The starting design was a 119-residue nanobody modelled against a BolA/IbaG family iron-sulfur metabolism protein from Gammaproteobacteria. Its CDR2 lay across a helical face of the target, flanked by CDR1 and part of the framework, while CDR3 reached toward a neighbouring strand and loops.

Target sequence: MHPNEVKKLLSAQIQCEHIEVFGEDQRHYEAILVSDEFSGKMKIKRHRMIYQALGDHMIADIHALSIKAYTPEEFQKLKQQD

Starting nanobody: QVQLVESGGGMVQPGGSLRLSCAASGFTLDDHIMSWVRRAPGKGPEWVSYIIDEDGFTLYADSVKGRFTISRDNAKNTLYLQMNSLKPEDTALYYCARQDMFSGYLEYWGQGTQVTVSS

Residues are numbered sequentially along each chain, not by an antibody scheme. The binder's Ile33, Tyr50, Ile52, Phe57 and Leu59 gathered around the target's Tyr51. Beside them, an acidic stretch of CDR2, Asp53, Glu54 and Asp55, faced the target's Lys45 and Arg48. Every structure and binding outcome described here was computed, with no experimental measurement behind it.

## Design 1: Y50E

The CDR2 mutation Y50E was predicted to weaken binding severely. Tyr50 had rested against the target's Tyr51 and Ile59 and hydrogen-bonded to the backbone of its His63. With glutamate, the binder could not be placed reliably, probably because a charge had replaced an aromatic ring in largely nonpolar surroundings. The starting design remained the current lead.

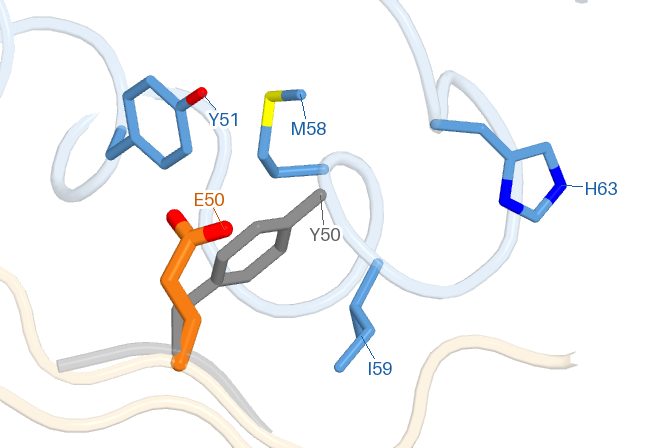
Y50E laid onto the earlier pose, with the old side chain in gray, the new one in orange, and target residues Tyr51, Met58, Ile59 and His63 in blue. Here and below, any dashes link polar atoms that lie close in one sampled model; the text counts only contacts that most of the models share.

## Design 2: D53S

D53S, also in CDR2, underperformed in silico. Asp53 had touched the target's Ile44 and formed salt bridges with its Lys45 and Arg48. The mutant had no dependable pose, but a small, neutral serine would be expected to complement this basic patch less well.

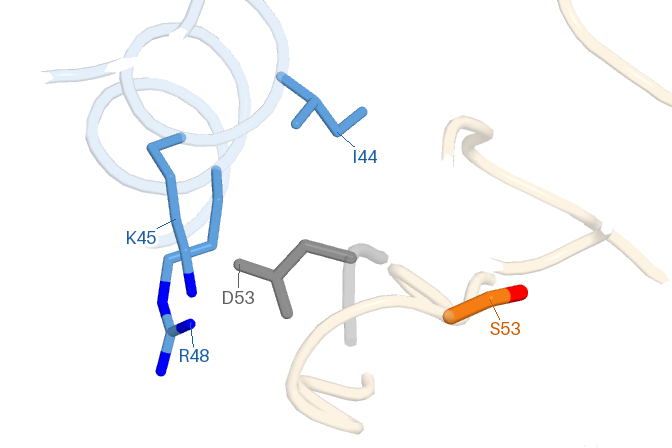
D53S laid onto the earlier pose, beside target residues Ile44, Lys45 and Arg48.

## Design 3: Q99K

The predicted effect of Q99K, in CDR3, was positive, and this design became the current lead. Lysine kept the hydrogen bond that glutamine had made to the target's Tyr51 and also packed against that residue, a role that may suit its long aliphatic stem. Elsewhere, framework Trp47 gained contact with the target's His63, while the binder's Met101 lost its backbone hydrogen bond to the target's His47.

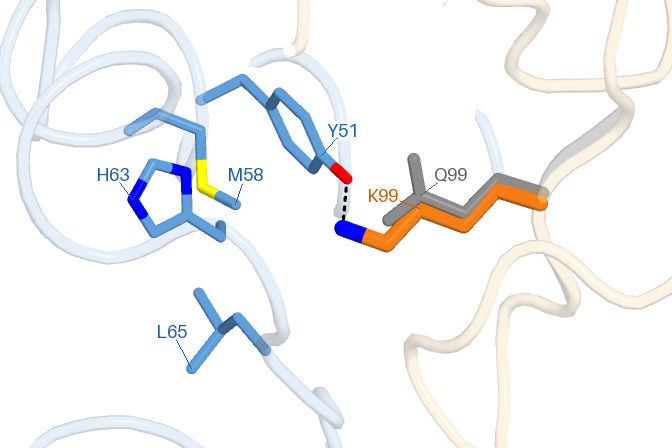
Q99K with target residues Tyr51, Met58, His63 and Leu65.

## Design 4: D55E/F57W

With D55E/F57W in CDR2, the nanobody was less likely to bind than the current lead, by the model. Glu55 preserved the salt bridges to the target's Lys45 and Arg48, and Trp57, like phenylalanine, lay against the target's Arg48, Tyr51 and Gln52. The contacts did not explain the decline, and neither mutation could be singled out.

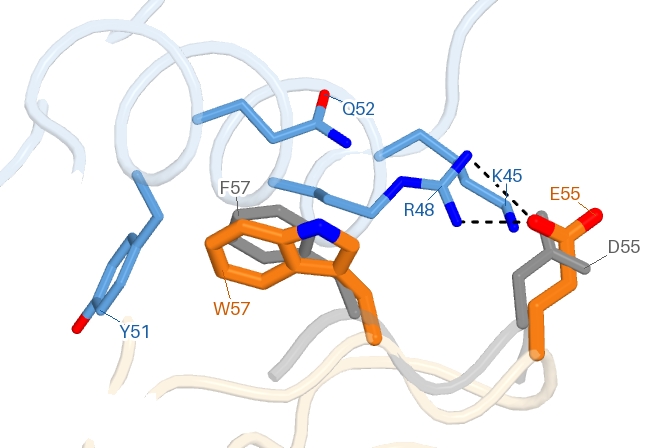
D55E/F57W with target residues Lys45, Arg48, Tyr51 and Gln52.

## Design 5: E54R/G104L

E54R/G104L, spanning CDR2 and CDR3, was predicted to weaken binding. Reversing the charge at position 54 removed a salt bridge to the target's Lys45. Leu104 reached the target's His28, Tyr29 and Ser66, where glycine had only skimmed the surface, but Lys99 lost its hydrogen bond to the target's Tyr51 and Tyr105 left the target's Ala64. The new packing apparently did not repay these losses.

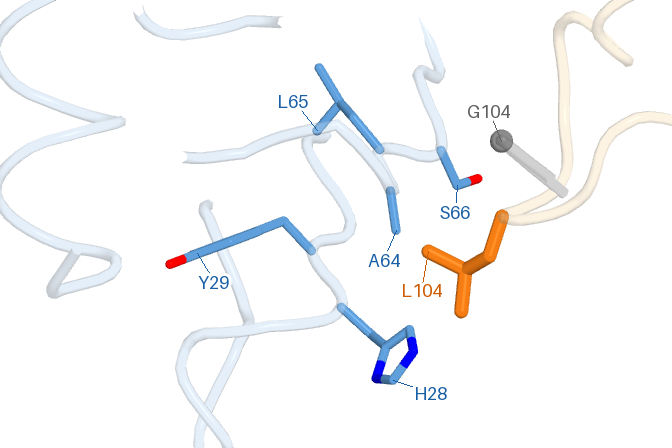
G104L with target residues His28, Tyr29, Ala64, Leu65 and Ser66.

## Design 6: D55R

D55R, in CDR2, had a strongly negative predicted effect. Asp55 had paired with the target's Lys45 and Arg48, and the arginine variant yielded no trustworthy complex. Attraction had most likely turned into repulsion between positive side chains.

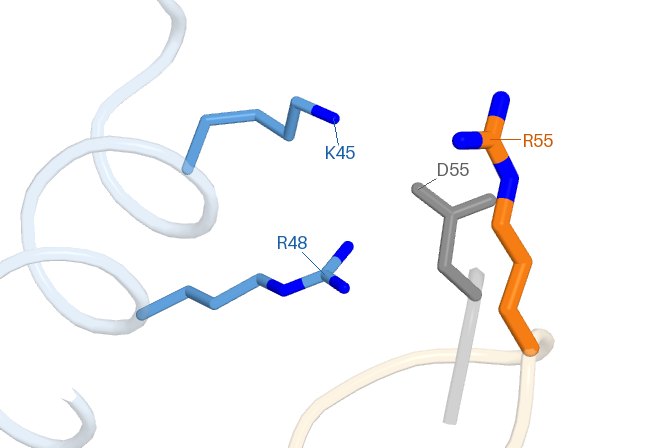
D55R beside target residues Lys45 and Arg48.

## Design 7: I33M

The CDR1 mutation I33M underperformed the current lead in silico. Ile33 had contacted the target's Ile44 and Tyr51, whereas methionine retained only Tyr51. A new hydrogen bond from Lys99 to the backbone of the target's His63 did not compensate. Compact, branched isoleucine may fit this helical surface better than a flexible chain of similar hydrophobicity.

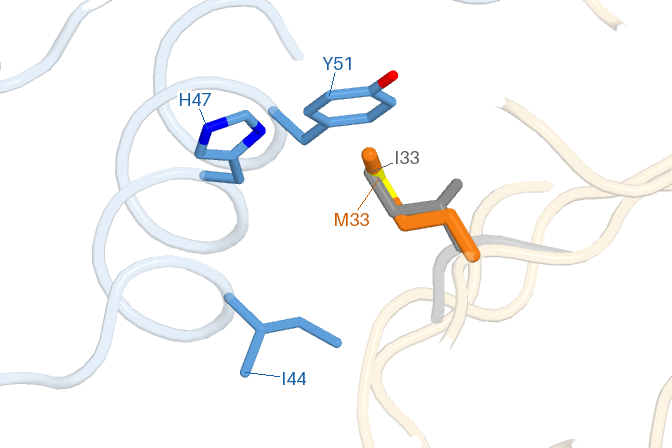
I33M with target residues Ile44, His47 and Tyr51.

## Design 8: K99L/M101H

By the model, the CDR3 pair K99L/M101H made binding far less likely. Lys99 had packed against and hydrogen-bonded to the target's Tyr51, and Met101 had covered the target's Ile44 and His47. No reliable pose emerged, so the cause could have been the missing amine, the polar ring replacing methionine, or both.

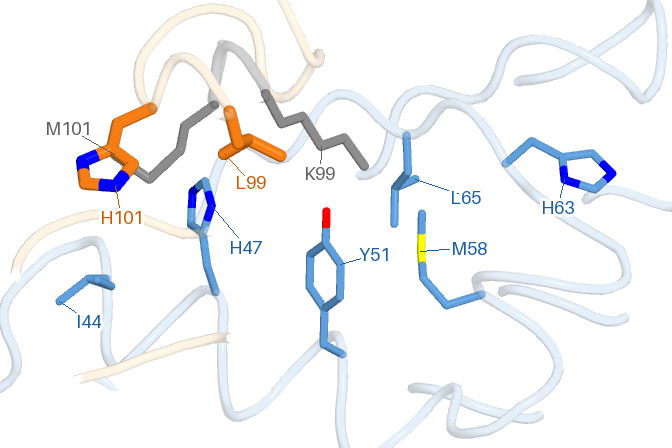
K99L/M101H among target residues Ile44, His47, Tyr51 and His63.

## Design 9: F57W/L106E

F57W/L106E, in CDR2 and CDR3, was predicted to strengthen binding greatly, and both mutations joined Q99K in the current lead. Trp57 kept phenylalanine's target partners, Arg48, Tyr51 and Gln52, while position 106 made no lasting contact before or after. Ile52 gained packing against the target's Ile44, and the Met101 backbone again bonded to the target's His47. Lys99 shifted its hydrogen bond from the target's Tyr51 to the His63 backbone, and Leu59 left the target's Met58.

A broader ring might cover the helix better, but tryptophan had also been present in design 4, which underperformed. The accompanying mutation therefore mattered, and the gain could be assigned only to the pair.

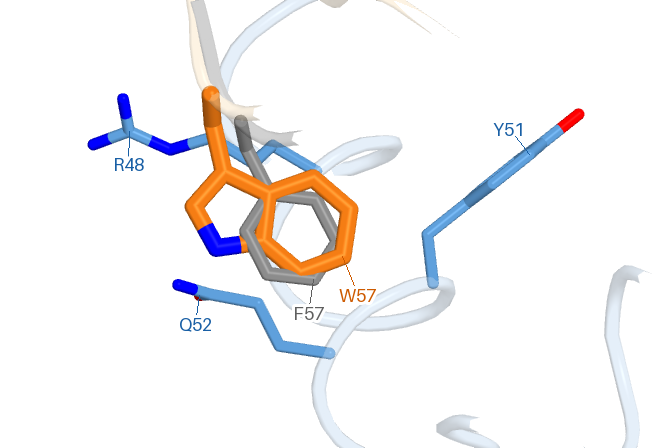
F57W with target residues Arg48, Tyr51 and Gln52.

## Design 10: M101L/S103K

The predicted effect of M101L/S103K, in CDR3, was neutral, and the current lead was retained. Leucine reproduced methionine's contacts with the target's Ile44 and His47, including the backbone hydrogen bond, while Lys103, as peripheral as serine, just grazed the target's Ser66. Tyr50 gained contact with the target's Met58, and Gly104 formed a backbone hydrogen bond with the target's Leu65. These gains were perhaps offset by Tyr105 withdrawing from the target's His28 and Ala64.

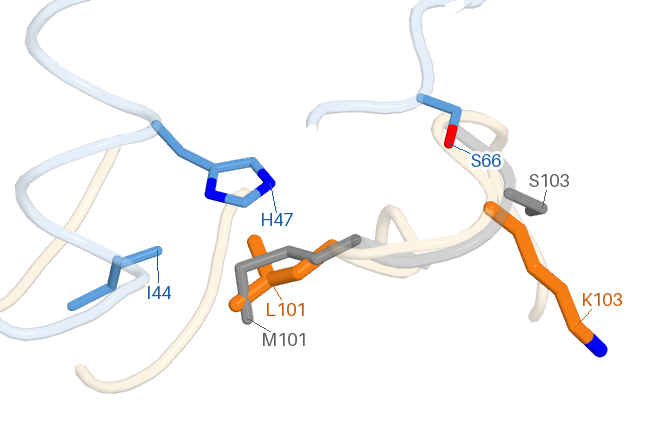
M101L/S103K with target residues Ile44, His47 and Ser66.

## Design 11: S103Y/G104R

S103Y/G104R underperformed by a wide margin in silico. The small CDR3 residues it replaced had lightly brushed the target's strand at Leu65 and Ser66. Arg104 packed against that serine, but Tyr103 found no stable partner. Ile33 and Ile52 lost the target's Ile44, and Met101 lost its hydrogen bond to the target's His47, suggesting that the added bulk disturbed how the binder sat on the helix.

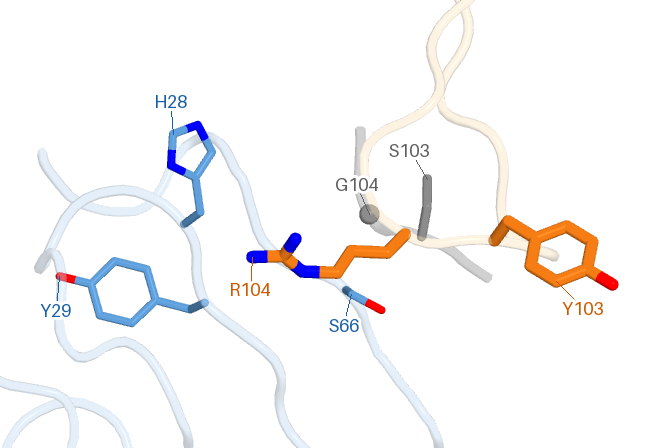
S103Y/G104R near target residues His28, Tyr29 and Ser66, with the old binder laid onto the new pose.

## Design 12: L59F

A large predicted weakening of binding followed L59F in CDR2. Leu59 had nestled against the target's Gly55 and Ile59, and the mutant's placement was uncertain. A helical glycine lets a partner approach closely, and the space there may have accommodated leucine but not a larger, rigid ring.

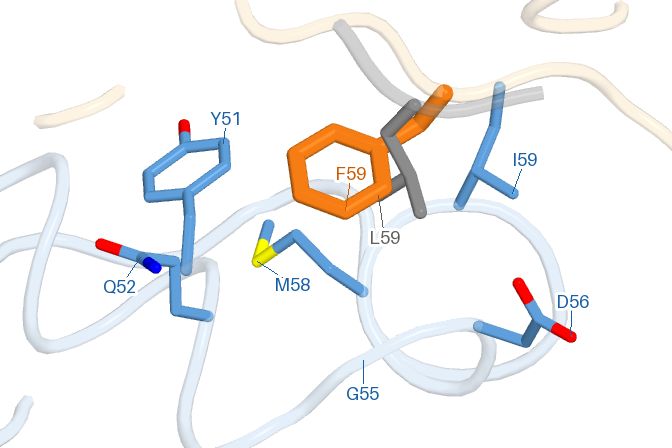
L59F with target residues Tyr51, Gly55, Met58 and Ile59.

## Design 13: F102R/Y105L

The CDR3 pair F102R/Y105L outperformed the current lead in silico and was carried forward. Arg102 kept the hydrogen bond to the target's Ser66, a backbone interaction that did not require phenylalanine. Tyr105 had packed against the target's His28 and Ala64 and hydrogen-bonded to the histidine, whereas leucine scarcely reached either. Tyr50 gained contact with the target's Met58, but the contacts offered no clear explanation for the improvement.

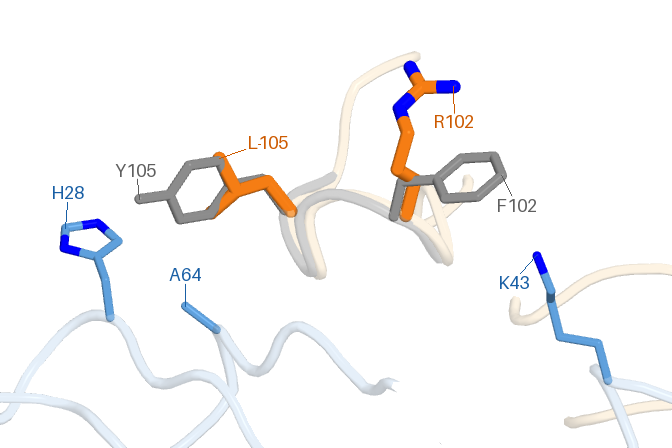
F102R/Y105L with target residues His28, Lys43 and Ala64.

## Design 14: I33M/W57F

For I33M/W57F, in CDR1 and CDR2, the predicted effect was sharply negative. Methionine again held only the target's Tyr51, giving up Ile44 and His47, while Phe57 kept the same partners as tryptophan. Ile52 lost the target's Ile44, and Leu59 moved from the target's Ile59 toward its Tyr51 and Met58. The penalty exceeded that of I33M alone, hinting that the smaller ring contributed, although the backgrounds differed.

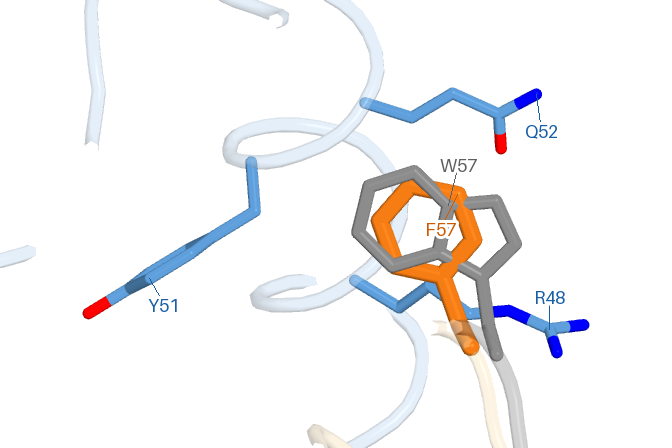
W57F with target residues Arg48, Tyr51 and Gln52.

## Design 15: Y50I/M101V

The design carrying Y50I/M101V, in CDR2 and CDR3, was much less likely to bind, by the model. Ile50 still met the target's Tyr51 and Ile59 but no longer its Met58. Val101 touched only the target's His47, losing methionine's contacts with Lys43 and Ile44 as well as the backbone hydrogen bond. Both replacements were hydrophobic, but they probably lacked the necessary reach.

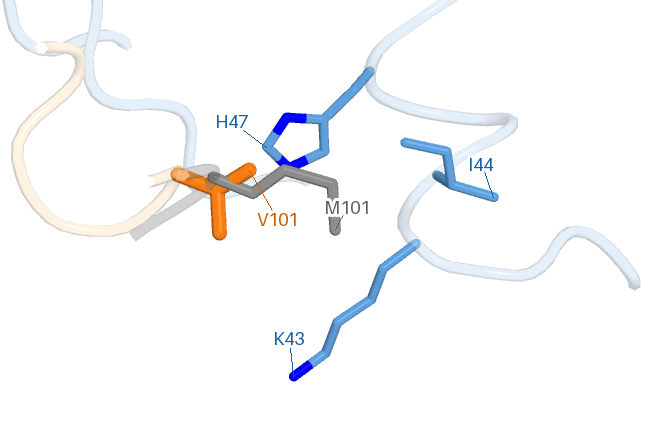
M101V with target residues Lys43, Ile44 and His47.

## Design 16: I52F/E54H

I52F/E54H, within CDR2, was predicted to weaken binding markedly. Phe52 stayed on the target's Arg48 and Tyr51 but exchanged Ile44 for His47, and His54 lost glutamate's salt bridge to the target's Lys45. Between them, Asp53 gave up its packing against that lysine and its salt bridge to the target's Arg48. Extra bulk, lost charge or both seemed to have unsettled the acidic loop.

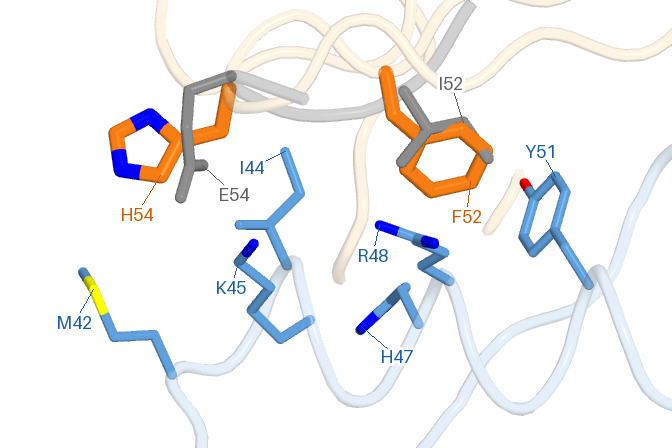
I52F/E54H with target residues Ile44, Lys45, His47, Arg48 and Tyr51.

## Design 17: Y50D/D55P

In silico, the CDR2 pair Y50D/D55P underperformed heavily. Tyr50 had covered the target's Tyr51, Met58 and Ile59, and Asp55 had bridged to its Lys45 and Arg48. The mutant could not be positioned with confidence. Aspartate presumably suited the nonpolar patch as poorly as glutamate had, while proline removed a charge and may have distorted the loop.

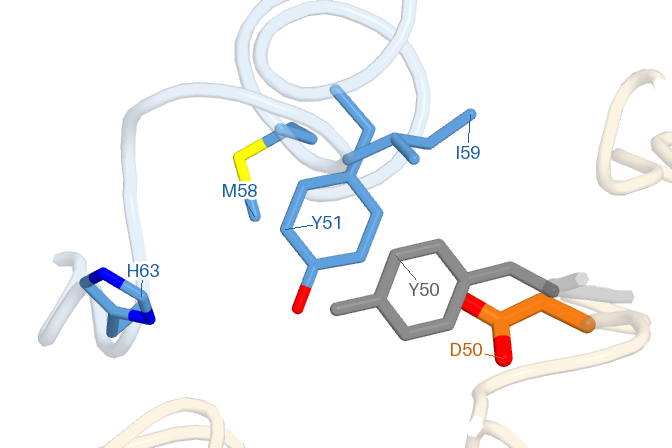
Y50D with target residues Tyr51, Met58, Ile59 and His63.

## Design 18: W57F/M101I

W57F/M101I, in CDR2 and CDR3, had a negative predicted effect. Ile101 retained the target's Lys43 and His47 but lost Ile44 and the backbone hydrogen bond. Phe57 kept its partners, yet Ile52 again lost the target's Ile44 and Leu59 shifted as in design 14. This recurrence suggested that tryptophan helped to position its CDR2 neighbours.

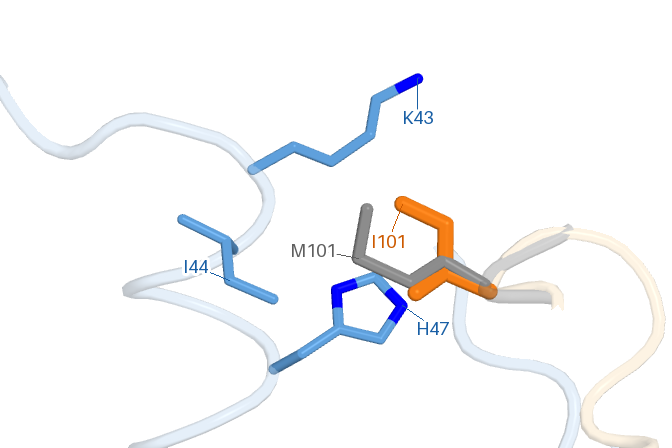
M101I with target residues Lys43, Ile44 and His47.

## Design 19: D55Y/L105E

Binding was far less likely, by the model, after D55Y/L105E in CDR2 and CDR3. Tyr55 only grazed the target's Lys45, where aspartate had formed salt bridges with Lys45 and Arg48, and Asp53 lost the target's Ile44. Glu105 engaged the target's His28 more than leucine had. The missing charge at position 55 was a plausible cause, though it was not isolated here.

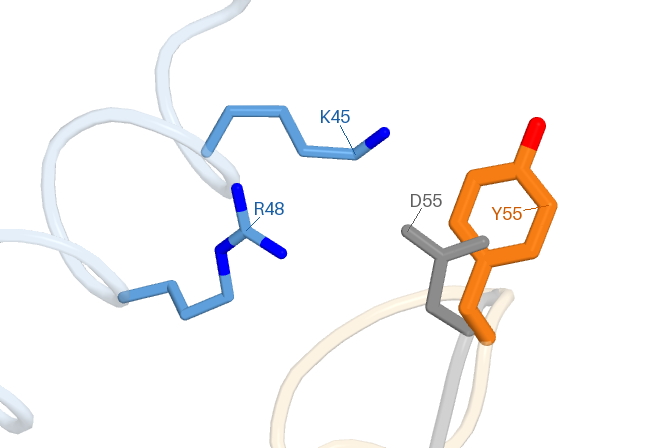
D55Y beside target residues Lys45 and Arg48.

## What the predictions favoured

The best design overall was design 13, which carried F57W/Q99K/F102R/Y105L/L106E. It far outperformed the starting nanobody in silico, and its interface was modelled with confidence.

Final sequence: QVQLVESGGGMVQPGGSLRLSCAASGFTLDDHIMSWVRRAPGKGPEWVSYIIDEDGWTLYADSVKGRFTISRDNAKNTLYLQMNSLKPEDTALYYCARKDMRSGLEEYWGQGTQVTVSS

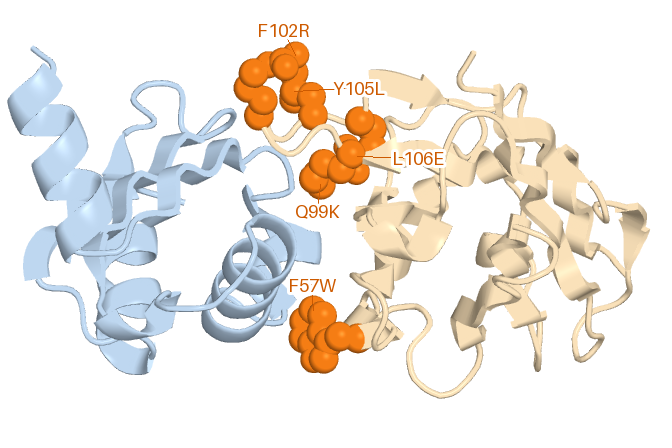
The final complex, with the target in pale blue, the binder in pale orange and side chains that differ from the start as orange spheres.

The predictions favoured a closely fitted hydrophobic surface over the target's Ile44, Tyr51 and Ile59. On the binder, this meant isoleucine at 33 and 52, tyrosine at 50, leucine at 59 and the long side chain of lysine at 99. Tryptophan appeared preferable at 57, as did methionine or leucine at 101, although these positions were only ever changed alongside others.

They also favoured negative charge opposite the target's Lys45 and Arg48, supplied by the binder's Asp53, Glu54 and Asp55. The edge of CDR3 was more permissive, accepting Arg102, Leu105 and Glu106 while keeping a backbone hydrogen bond to the target's Ser66.

By the model, the changes to avoid were acidic residues at binder position 50, neutral or positive residues at 53 to 55, methionine at 33 and phenylalanine at 59. Paired mutations also argued, less directly, against a ring at 52, β-branched residues at 101 and bulky replacements for Gly104.